The target is a predicted AAA-ATPase from Bacteroides caccae, and the sequence used may be just one domain of it. The site is a largely helical surface with adjoining loops, where hydrophobic side chains lie among charged and polar ones. The binder is a 122-residue nanobody, numbered sequentially along its chain rather than by an antibody scheme. All structures here are computed, and every binding outcome is judged from those modelled interfaces, not measured.

Target sequence: MEKLEKDWVKYPVLHLDLNTEKYDIPESLENKLNGALVEWEKMYGAESSGKSLAMRFEGIIKRACRQEGQRVVILVEEYDKPMLQAIGDDALQKSFRNTLEAFYGALKS

Starting nanobody: QVQLVESGGGLVQAGGSLRLSCAASGRTESIAILGWFRQAPGKERDIVAAITRRGGSTYYADSVKGRFTISRDNAKNTVYLQMNSLKPEDTAVYYCNALQFYLSRGKFGYSWGQGTQVTVSS

A model of the two together, with the target as the first chain:
Amino acid sequence: MEKLEKDWVKYPVLHLDLNTEKYDIPESLENKLNGALVEWEKMYGAESSGKSLAMRFEGIIKRACRQEGQRVVILVEEYDKPMLQAIGDDALQKSFRNTLEAFYGALKS
Amino acid sequence: QVQLVESGGGLVQAGGSLRLSCAASGRTESIAILGWFRQAPGKERDIVAAITRRGGSTYYADSVKGRFTISRDNAKNTVYLQMNSLKPEDTAVYYCNALQFYLSRGKFGYSWGQGTQVTVSS
Repeated sequence: MEKLEKDWVKYPVLHLDLNTEKYDIPESLENKLNGALVEWEKMYGAESSGKSLAMRFEGIIKRACRQEGQRVVILVEEYDKPMLQAIGDDALQKSFRNTLEAFYGALKS
Repeated sequence: QVQLVESGGGLVQAGGSLRLSCAASGRTESIAILGWFRQAPGKERDIVAAITRRGGSTYYADSVKGRFTISRDNAKNTVYLQMNSLKPEDTAVYYCNALQFYLSRGKFGYSWGQGTQVTVSS
């Protein structure tokens, strides 16, 4: 029975949980995104240094899709938390919006 | 693409209470955060309280903590601000705001209501 259970096809899942950080400076969001990218790069490889967070994310998605032969599932939990925590600070909210929009640009075809 | 309509403002004596409502219509599925801002004469518009559409996480400005409560009714696409222990300093036009996230574009947007006047007499 154990061997049949191990034969089930699994989708590649990139899971980002934004709930666990305090987002009070621009670096806090960038560091969280970088941490997730580092973990995914351990699984799917990395490109040369110097790439933006968005470029790294896009590369990870493409390599995961190629390695697994399936579309990649992206799961983002608490995606609104950085924007909520910055809602009283216009400059910080603008910074987080720019970072997240650039990062999420990797999800476009 | 989201329209917001505030109601519930008015004149109230210090120590009194009011409840503001903000009804959202249009592409409400895009709303990530609903909130209340206020603008007193001669001042900039400031955050009062906000609530996420999913999960119900809240934010309160320090000046209103313990006195104001934000809540939502997702079935009606409506957010409420219960304002208790009102002070003359709370006198302002209160605006409803929606922070929207468009998943297919990976973009945020903002919508504002027209505002409702709250006046607290001493």

At the start, the binder's CDR1 and CDR2, along with framework Ile47, cover the target's stretch from Tyr79 to Gly88. CDR3 shares Tyr79 and Met83 with them and extends across the target's Gln93, Arg97, Leu100, Glu101 and Tyr104.

The first step, A32H+I33V+Y59F, is predicted to diminish binding sharply. In the starting design, Ala32 touches the target's Tyr79, Ile33 rests on its Asp80, Met83 and Leu84, and Tyr59 covers its Leu84 and Ile87. The variant cannot be placed reliably, so the added bulk at 32, the shorter chain at 33 and the missing hydroxyl at 59 all remain suspects.

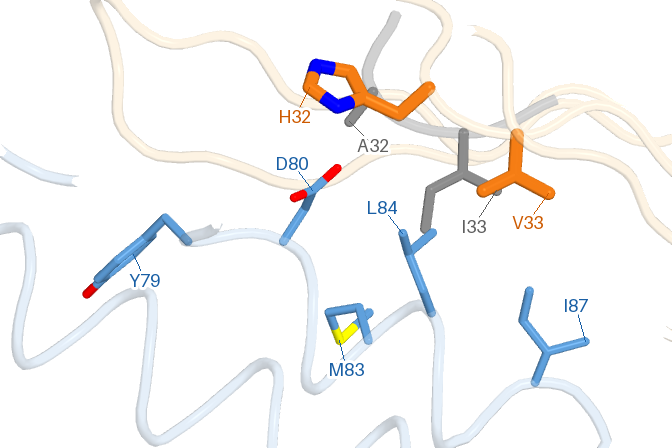
I33V and A32H near the target's Tyr79, Asp80, Met83 and Leu84, with old side chains in gray, new ones in orange and target residues in blue. In every panel, a dashed line is a polar contact in that particular model; a bond that most other predictions lack is treated as absent in the text.

F108W alone is also predicted to diminish binding greatly. The binder's Phe108, in CDR3, lies against the target's Met83, Arg97, Leu100 and Glu101, and makes a backbone hydrogen bond to Glu101. Tryptophan yields no dependable pose, which suggests that this space suits a single ring better than a bulkier indole.

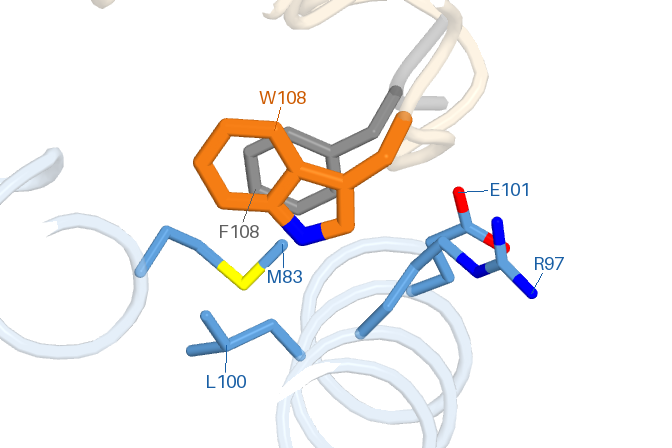
F108W laid onto the earlier design's pose, beside the target's Met83, Arg97, Leu100 and Glu101.

For A50L+T52Y+Y59G, all in CDR2, the prediction is severely diminished binding. The incumbent's Ala50 meets the target's Ile87, and Thr52 meets its Asp80 and Leu84. Enlarging both could crowd that surface, while glycine strips away the ring over Leu84 and Ile87. With no trustworthy model of the complex, these explanations cannot be separated.

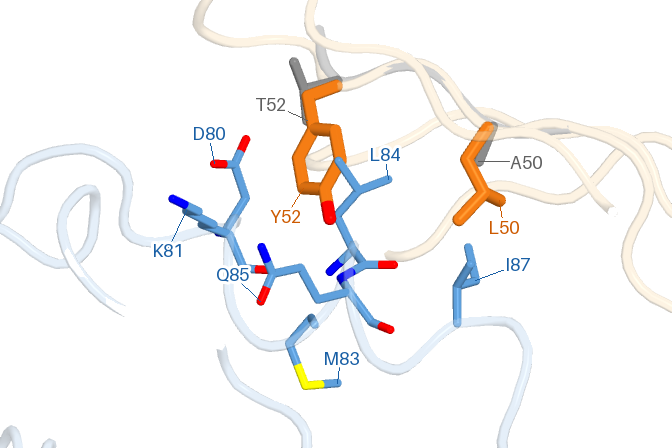
T52Y and A50L laid onto the earlier design's pose, near the target's Asp80, Met83, Leu84 and Ile87.

I33V+T52S+F101S is predicted to diminish binding steeply, and its placement is again uncertain. Each edit removes nonpolar surface: positions 33 and 52 lose a methyl near the target's Asp80 and Leu84, and CDR3 loses the Phe101 ring that meets its Tyr79 and Tyr104. Thinner packing is a plausible cause. The starting design remains the incumbent.

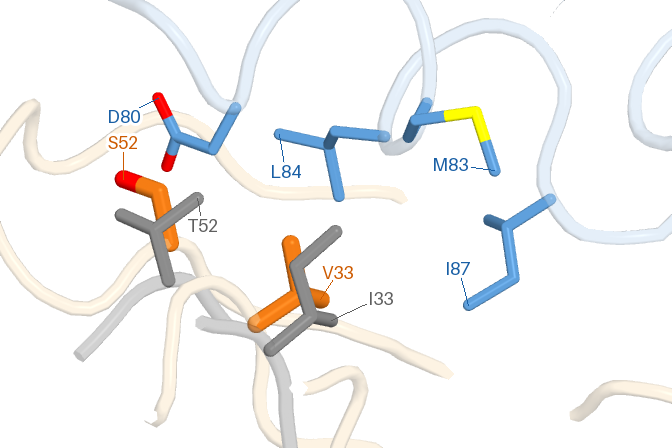
I33V and T52S beside the target's Asp80, Met83, Leu84 and Ile87.

The next step, I33Y+S104N+R105T, is predicted to boost binding and becomes the incumbent. Tyr33 gives up the target's Asp80 but keeps Met83 and Leu84, reaches Ile87 and hydrogen-bonds to Gln93. A ring with a polar tip suits a greasy patch bordered by an amide, making this the likeliest contributor, though it is not isolated. In CDR3, Asn104 and Thr105 only graze the target's Lys108, as Arg105 did before; Ser104 had no lasting contact.

Neighbouring contacts shift too. The binder's Ala50 and Thr52 let go, while Ala32 gains the target's Asp80, framework Phe37 gains its Ile87, and Phe108 adds a backbone hydrogen bond to its Arg97.

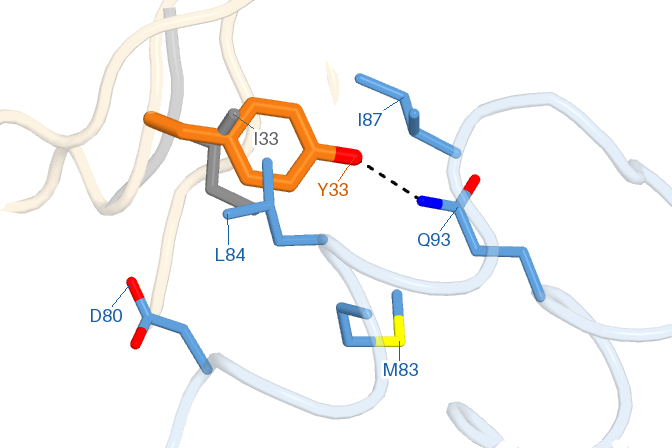
I33Y among the target's Asp80, Met83, Leu84, Ile87 and Gln93.

Y33N+T105V+Y110L is predicted to diminish binding heavily, leaving no credible pose. It removes both tyrosines that hydrogen-bond to the target's Gln93, and the binder's Tyr110 also leans on its Arg97. Asparagine is much shorter and leucine has no hydroxyl, so these losses seem more relevant than the edit at the marginal Thr105.

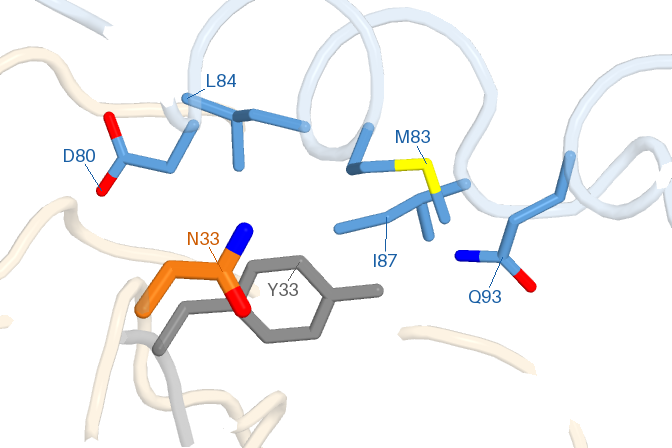
Y33N facing the target's Met83, Leu84, Ile87 and Gln93.

Tried on the Tyr33 incumbent, F108W is predicted to diminish binding, though this time the complex can be modelled. Trp108 keeps both backbone hydrogen bonds and trades the target's Tyr104 for Tyr79 and Asp80. The binder's Ala50 and Thr52 regain contact, but Ala32 leaves the target's Tyr79, Tyr33 leaves its Met83 and Phe37 leaves its Ile87. The larger ring appears to win its own contacts by displacing others.

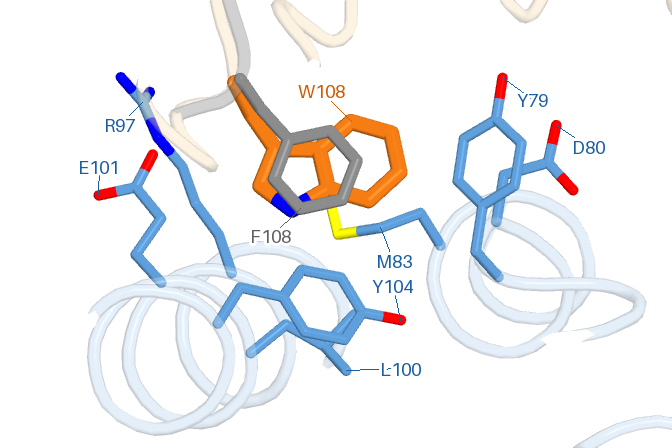
F108W among the target's Tyr79, Asp80, Met83, Arg97, Glu101 and Tyr104.

Binding is predicted to diminish with F101M as well. Methionine still reaches the target's Tyr79 and Tyr104, and the only contact lost is between the binder's Ala32 and the target's Asp80. The contacts explain little here, but a flat, rigid ring may fit these tyrosines better than a flexible chain does.

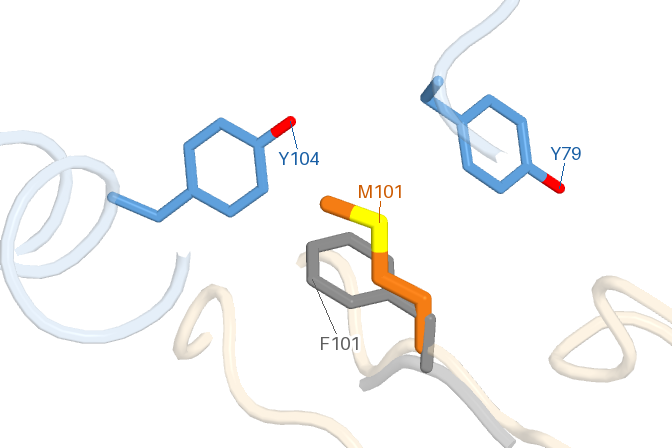
F101M beside the target's Tyr79 and Tyr104.

Y33I+G55R+F108W is predicted to diminish binding. Ile33 returns to the target's Asp80, Met83 and Leu84, giving up Ile87 and the Gln93 hydrogen bond, and Trp108 again swaps the target's Tyr104 for Tyr79 and Asp80. In CDR2, Arg55 forms a salt bridge with the target's Glu78 where glycine had no regular partner. Since F108W is unfavorable by itself, the value of that bridge remains open.

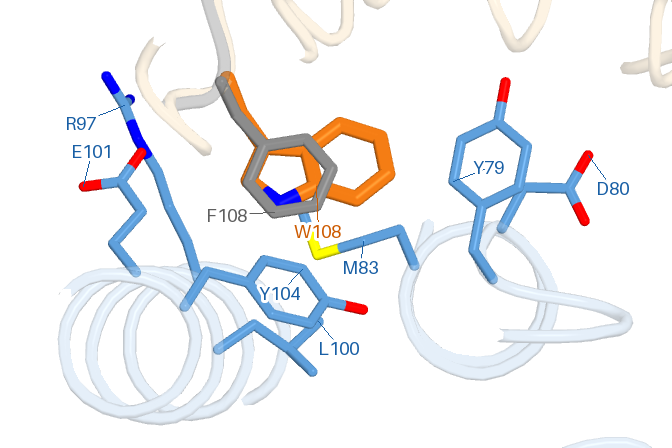
F108W with the target's Tyr79, Asp80, Met83, Leu100 and Tyr104 around it.

With Y33A+R54S+T105I, predicted binding is greatly diminished and no convincing pose emerges. Alanine can neither span the target's Met83, Leu84 and Ile87 nor bond to its Gln93. The step also shortens the binder's Arg54, which touches the target's Glu2, and enlarges Thr105 near its Lys108, so the missing ring is only the leading suspect.

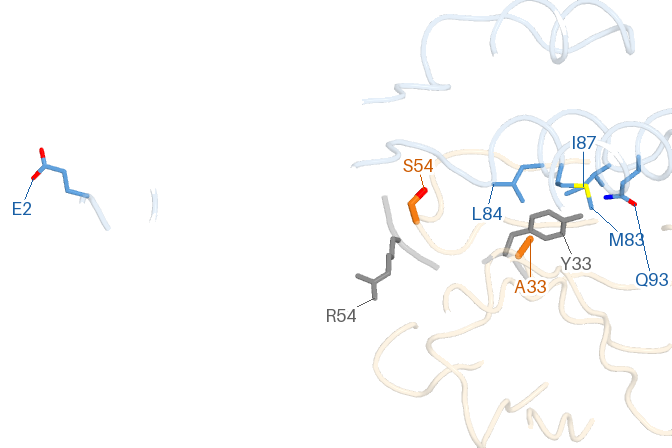
Y33A and R54S with the target's Glu2, Met83, Leu84, Ile87 and Gln93.

Y33Q+S57T+G106D is predicted to diminish binding drastically. Glutamine can hydrogen-bond but lacks the broad nonpolar face of Tyr33. The binder's Ser57 only skims the target's Leu84, while Gly106 sits near its Glu101 and Tyr104, where aspartate could bring like charges together. These are inferences from the incumbent, as the variant has no reliable placement.

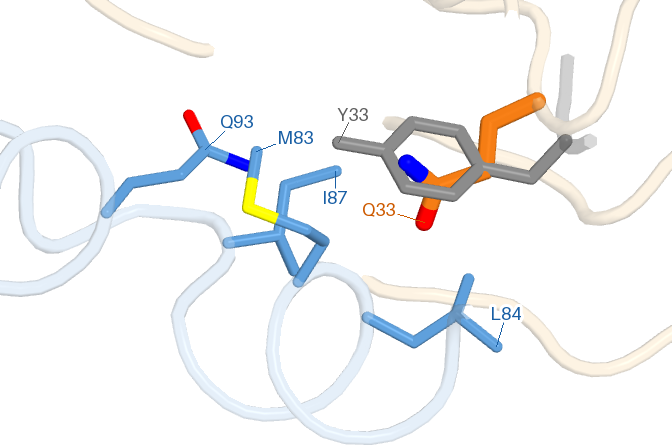
Y33Q near the target's Met83, Leu84, Ile87 and Gln93.

A large loss is also predicted for the CDR3 step L99F+F101S+G109D, which diminishes modelled binding to the point that no pose is dependable. Phenylalanine may be too bulky where Leu99 meets the target's Met83, and serine again takes the ring away from its Tyr79 and Tyr104. Aspartate replaces a glycine that brushes the target's Arg97; any charge attraction there evidently falls short of compensating.

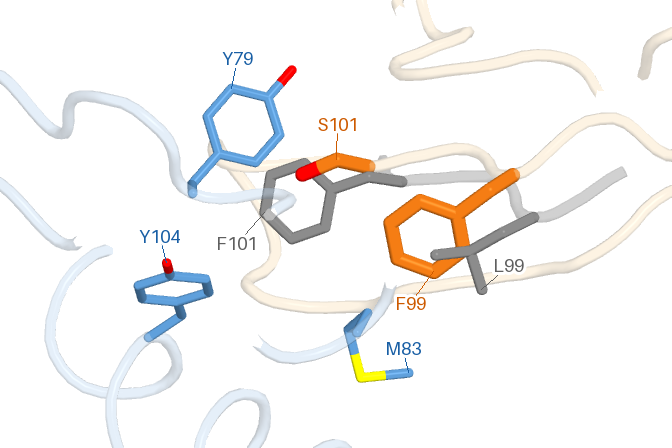
F101S and L99F beside the target's Tyr79, Met83 and Tyr104.

G106A is predicted to boost binding and is carried forward. Where glycine made glancing contact with the target's Glu101 and Tyr104, alanine sits against its Tyr104 and Lys108. The binder's neighbouring Lys107 gains a salt bridge to the target's Glu101, although Phe108 loses its Tyr104 contact and Ile47 its Gly88 contact. The methyl probably fills a small gap and may also steady the loop.

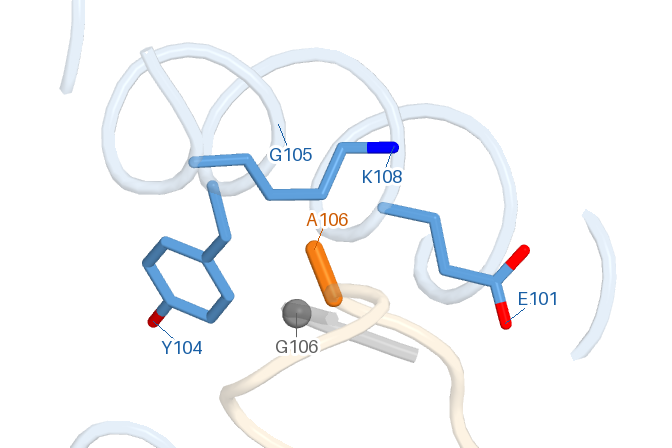
G106A beside the target's Glu101, Tyr104, Gly105 and Lys108.

Y33E+F101W+F108I is predicted to diminish binding by a wide margin, with no secure pose to inspect. It alters three of the binder's aromatic contacts at once: an acid replaces the ring over the target's Met83, Leu84 and Ile87, a larger ring faces its Tyr79 and Tyr104, and a branched chain replaces the ring at its Leu100. Any of these could be responsible.

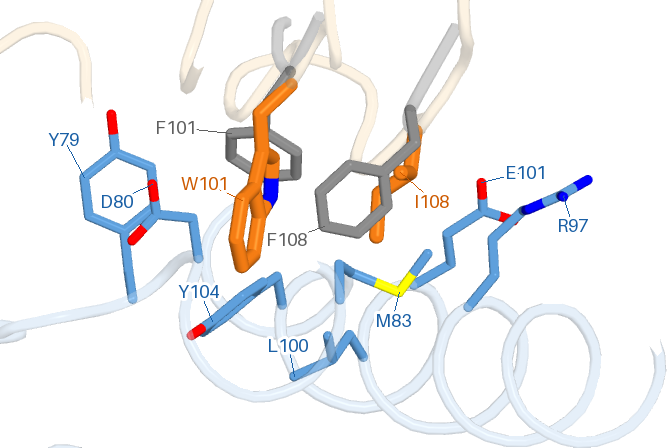
F108I and F101W near the target's Tyr79, Met83, Arg97, Leu100 and Tyr104.

The model predicts that S57D+L103W+G109E boosts binding, and it takes over as the incumbent. In CDR3, Leu103 was only fleetingly near the target's Leu107 and Lys108, whereas Trp103 lies against its Tyr79, Tyr104 and Leu107, a hydrophobic surface that apparently has room for an indole. Asp57 firms up serine's faint contact with the target's Leu84 and forms a salt bridge with its Lys81, despite the nearby negative charge of its Glu78. Glu109 has no consistent partner, losing glycine's light touch on the target's Arg97. Trp103 and Asp57 are both plausible contributors, but neither is tested alone.

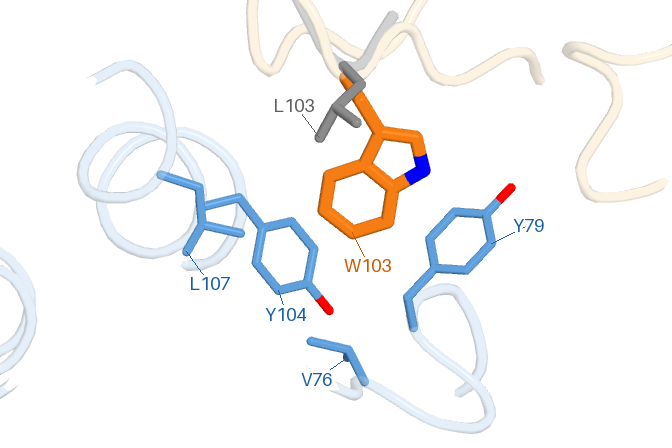
L103W beside the target's Val76, Tyr79, Tyr104 and Leu107.

S30Q is predicted to leave binding essentially unchanged, so the incumbent stays. Ser30, in CDR1, just grazes the target's Tyr79, and glutamine makes no lasting contact, consistent with a position at the edge of the interface.

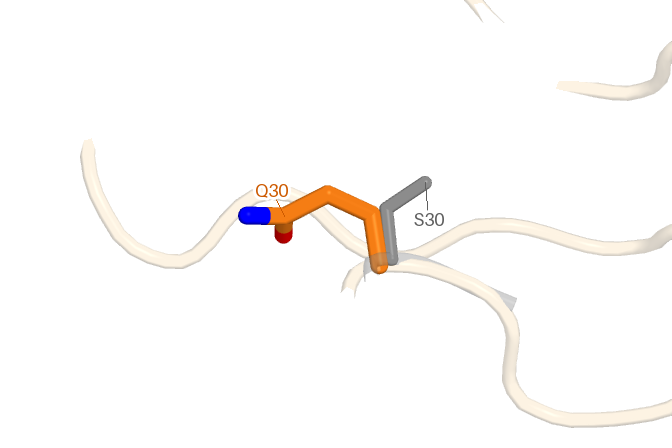
S30Q, with no target residue close enough to be drawn.

The best design overall carries I33Y+S57D+L103W+S104N+R105T+G106A+G109E. It has a confidently modelled interface and is predicted to bind far better than the starting nanobody.

Final nanobody: QVQLVESGGGLVQAGGSLRLSCAASGRTESIAYLGWFRQAPGKERDIVAAITRRGGDTYYADSVKGRFTISRDNAKNTVYLQMNSLKPEDTAVYYCNALQFYWNTAKFEYSWGQGTQVTVSS

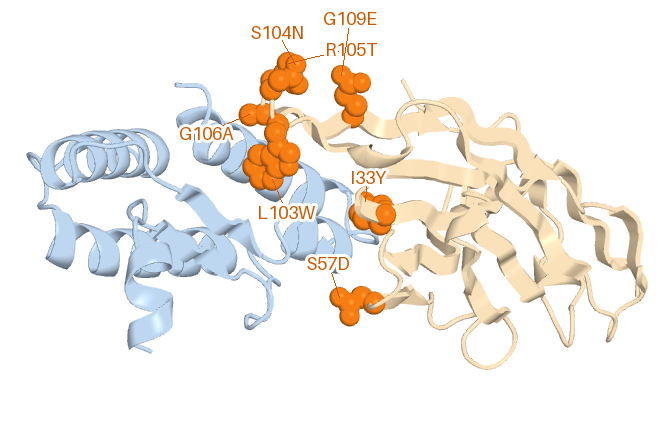
The whole final complex, with the target in pale blue, the binder in pale orange and side chains that differ from the start as orange spheres.

The predictions favor well-fitted rings on this target's hydrophobic surfaces, with polar partners around them. Over the target's Met83, Leu84 and Ile87, they favor tyrosine at binder position 33, backed by Ile47, Tyr59 and Leu99, with both Tyr33 and Tyr110 hydrogen-bonding to the target's Gln93. Around the target's Tyr79 and Tyr104, they favor Phe101, Trp103 and the small methyl of Ala106. The binder's Phe108 fits between the target's Met83 and Leu100 while its backbone bonds to Arg97 and Glu101. At the rim, the binder's Asp57 and Lys107 pair with the target's Lys81 and Glu101 respectively, and the backbone of Thr105 bonds to the target's Lys108.

The firmest evidence comes from single edits, where the predictions prefer alanine to glycine at binder position 106, phenylalanine to methionine at 101, and phenylalanine to tryptophan at 108. They also argue against small or non-aromatic polar residues at 33 and serine at 101, although these appear only alongside other edits. Extra bulk looks useful where it reaches uncovered target surface, as at 103, and is best avoided where a ring already fits, as at 108.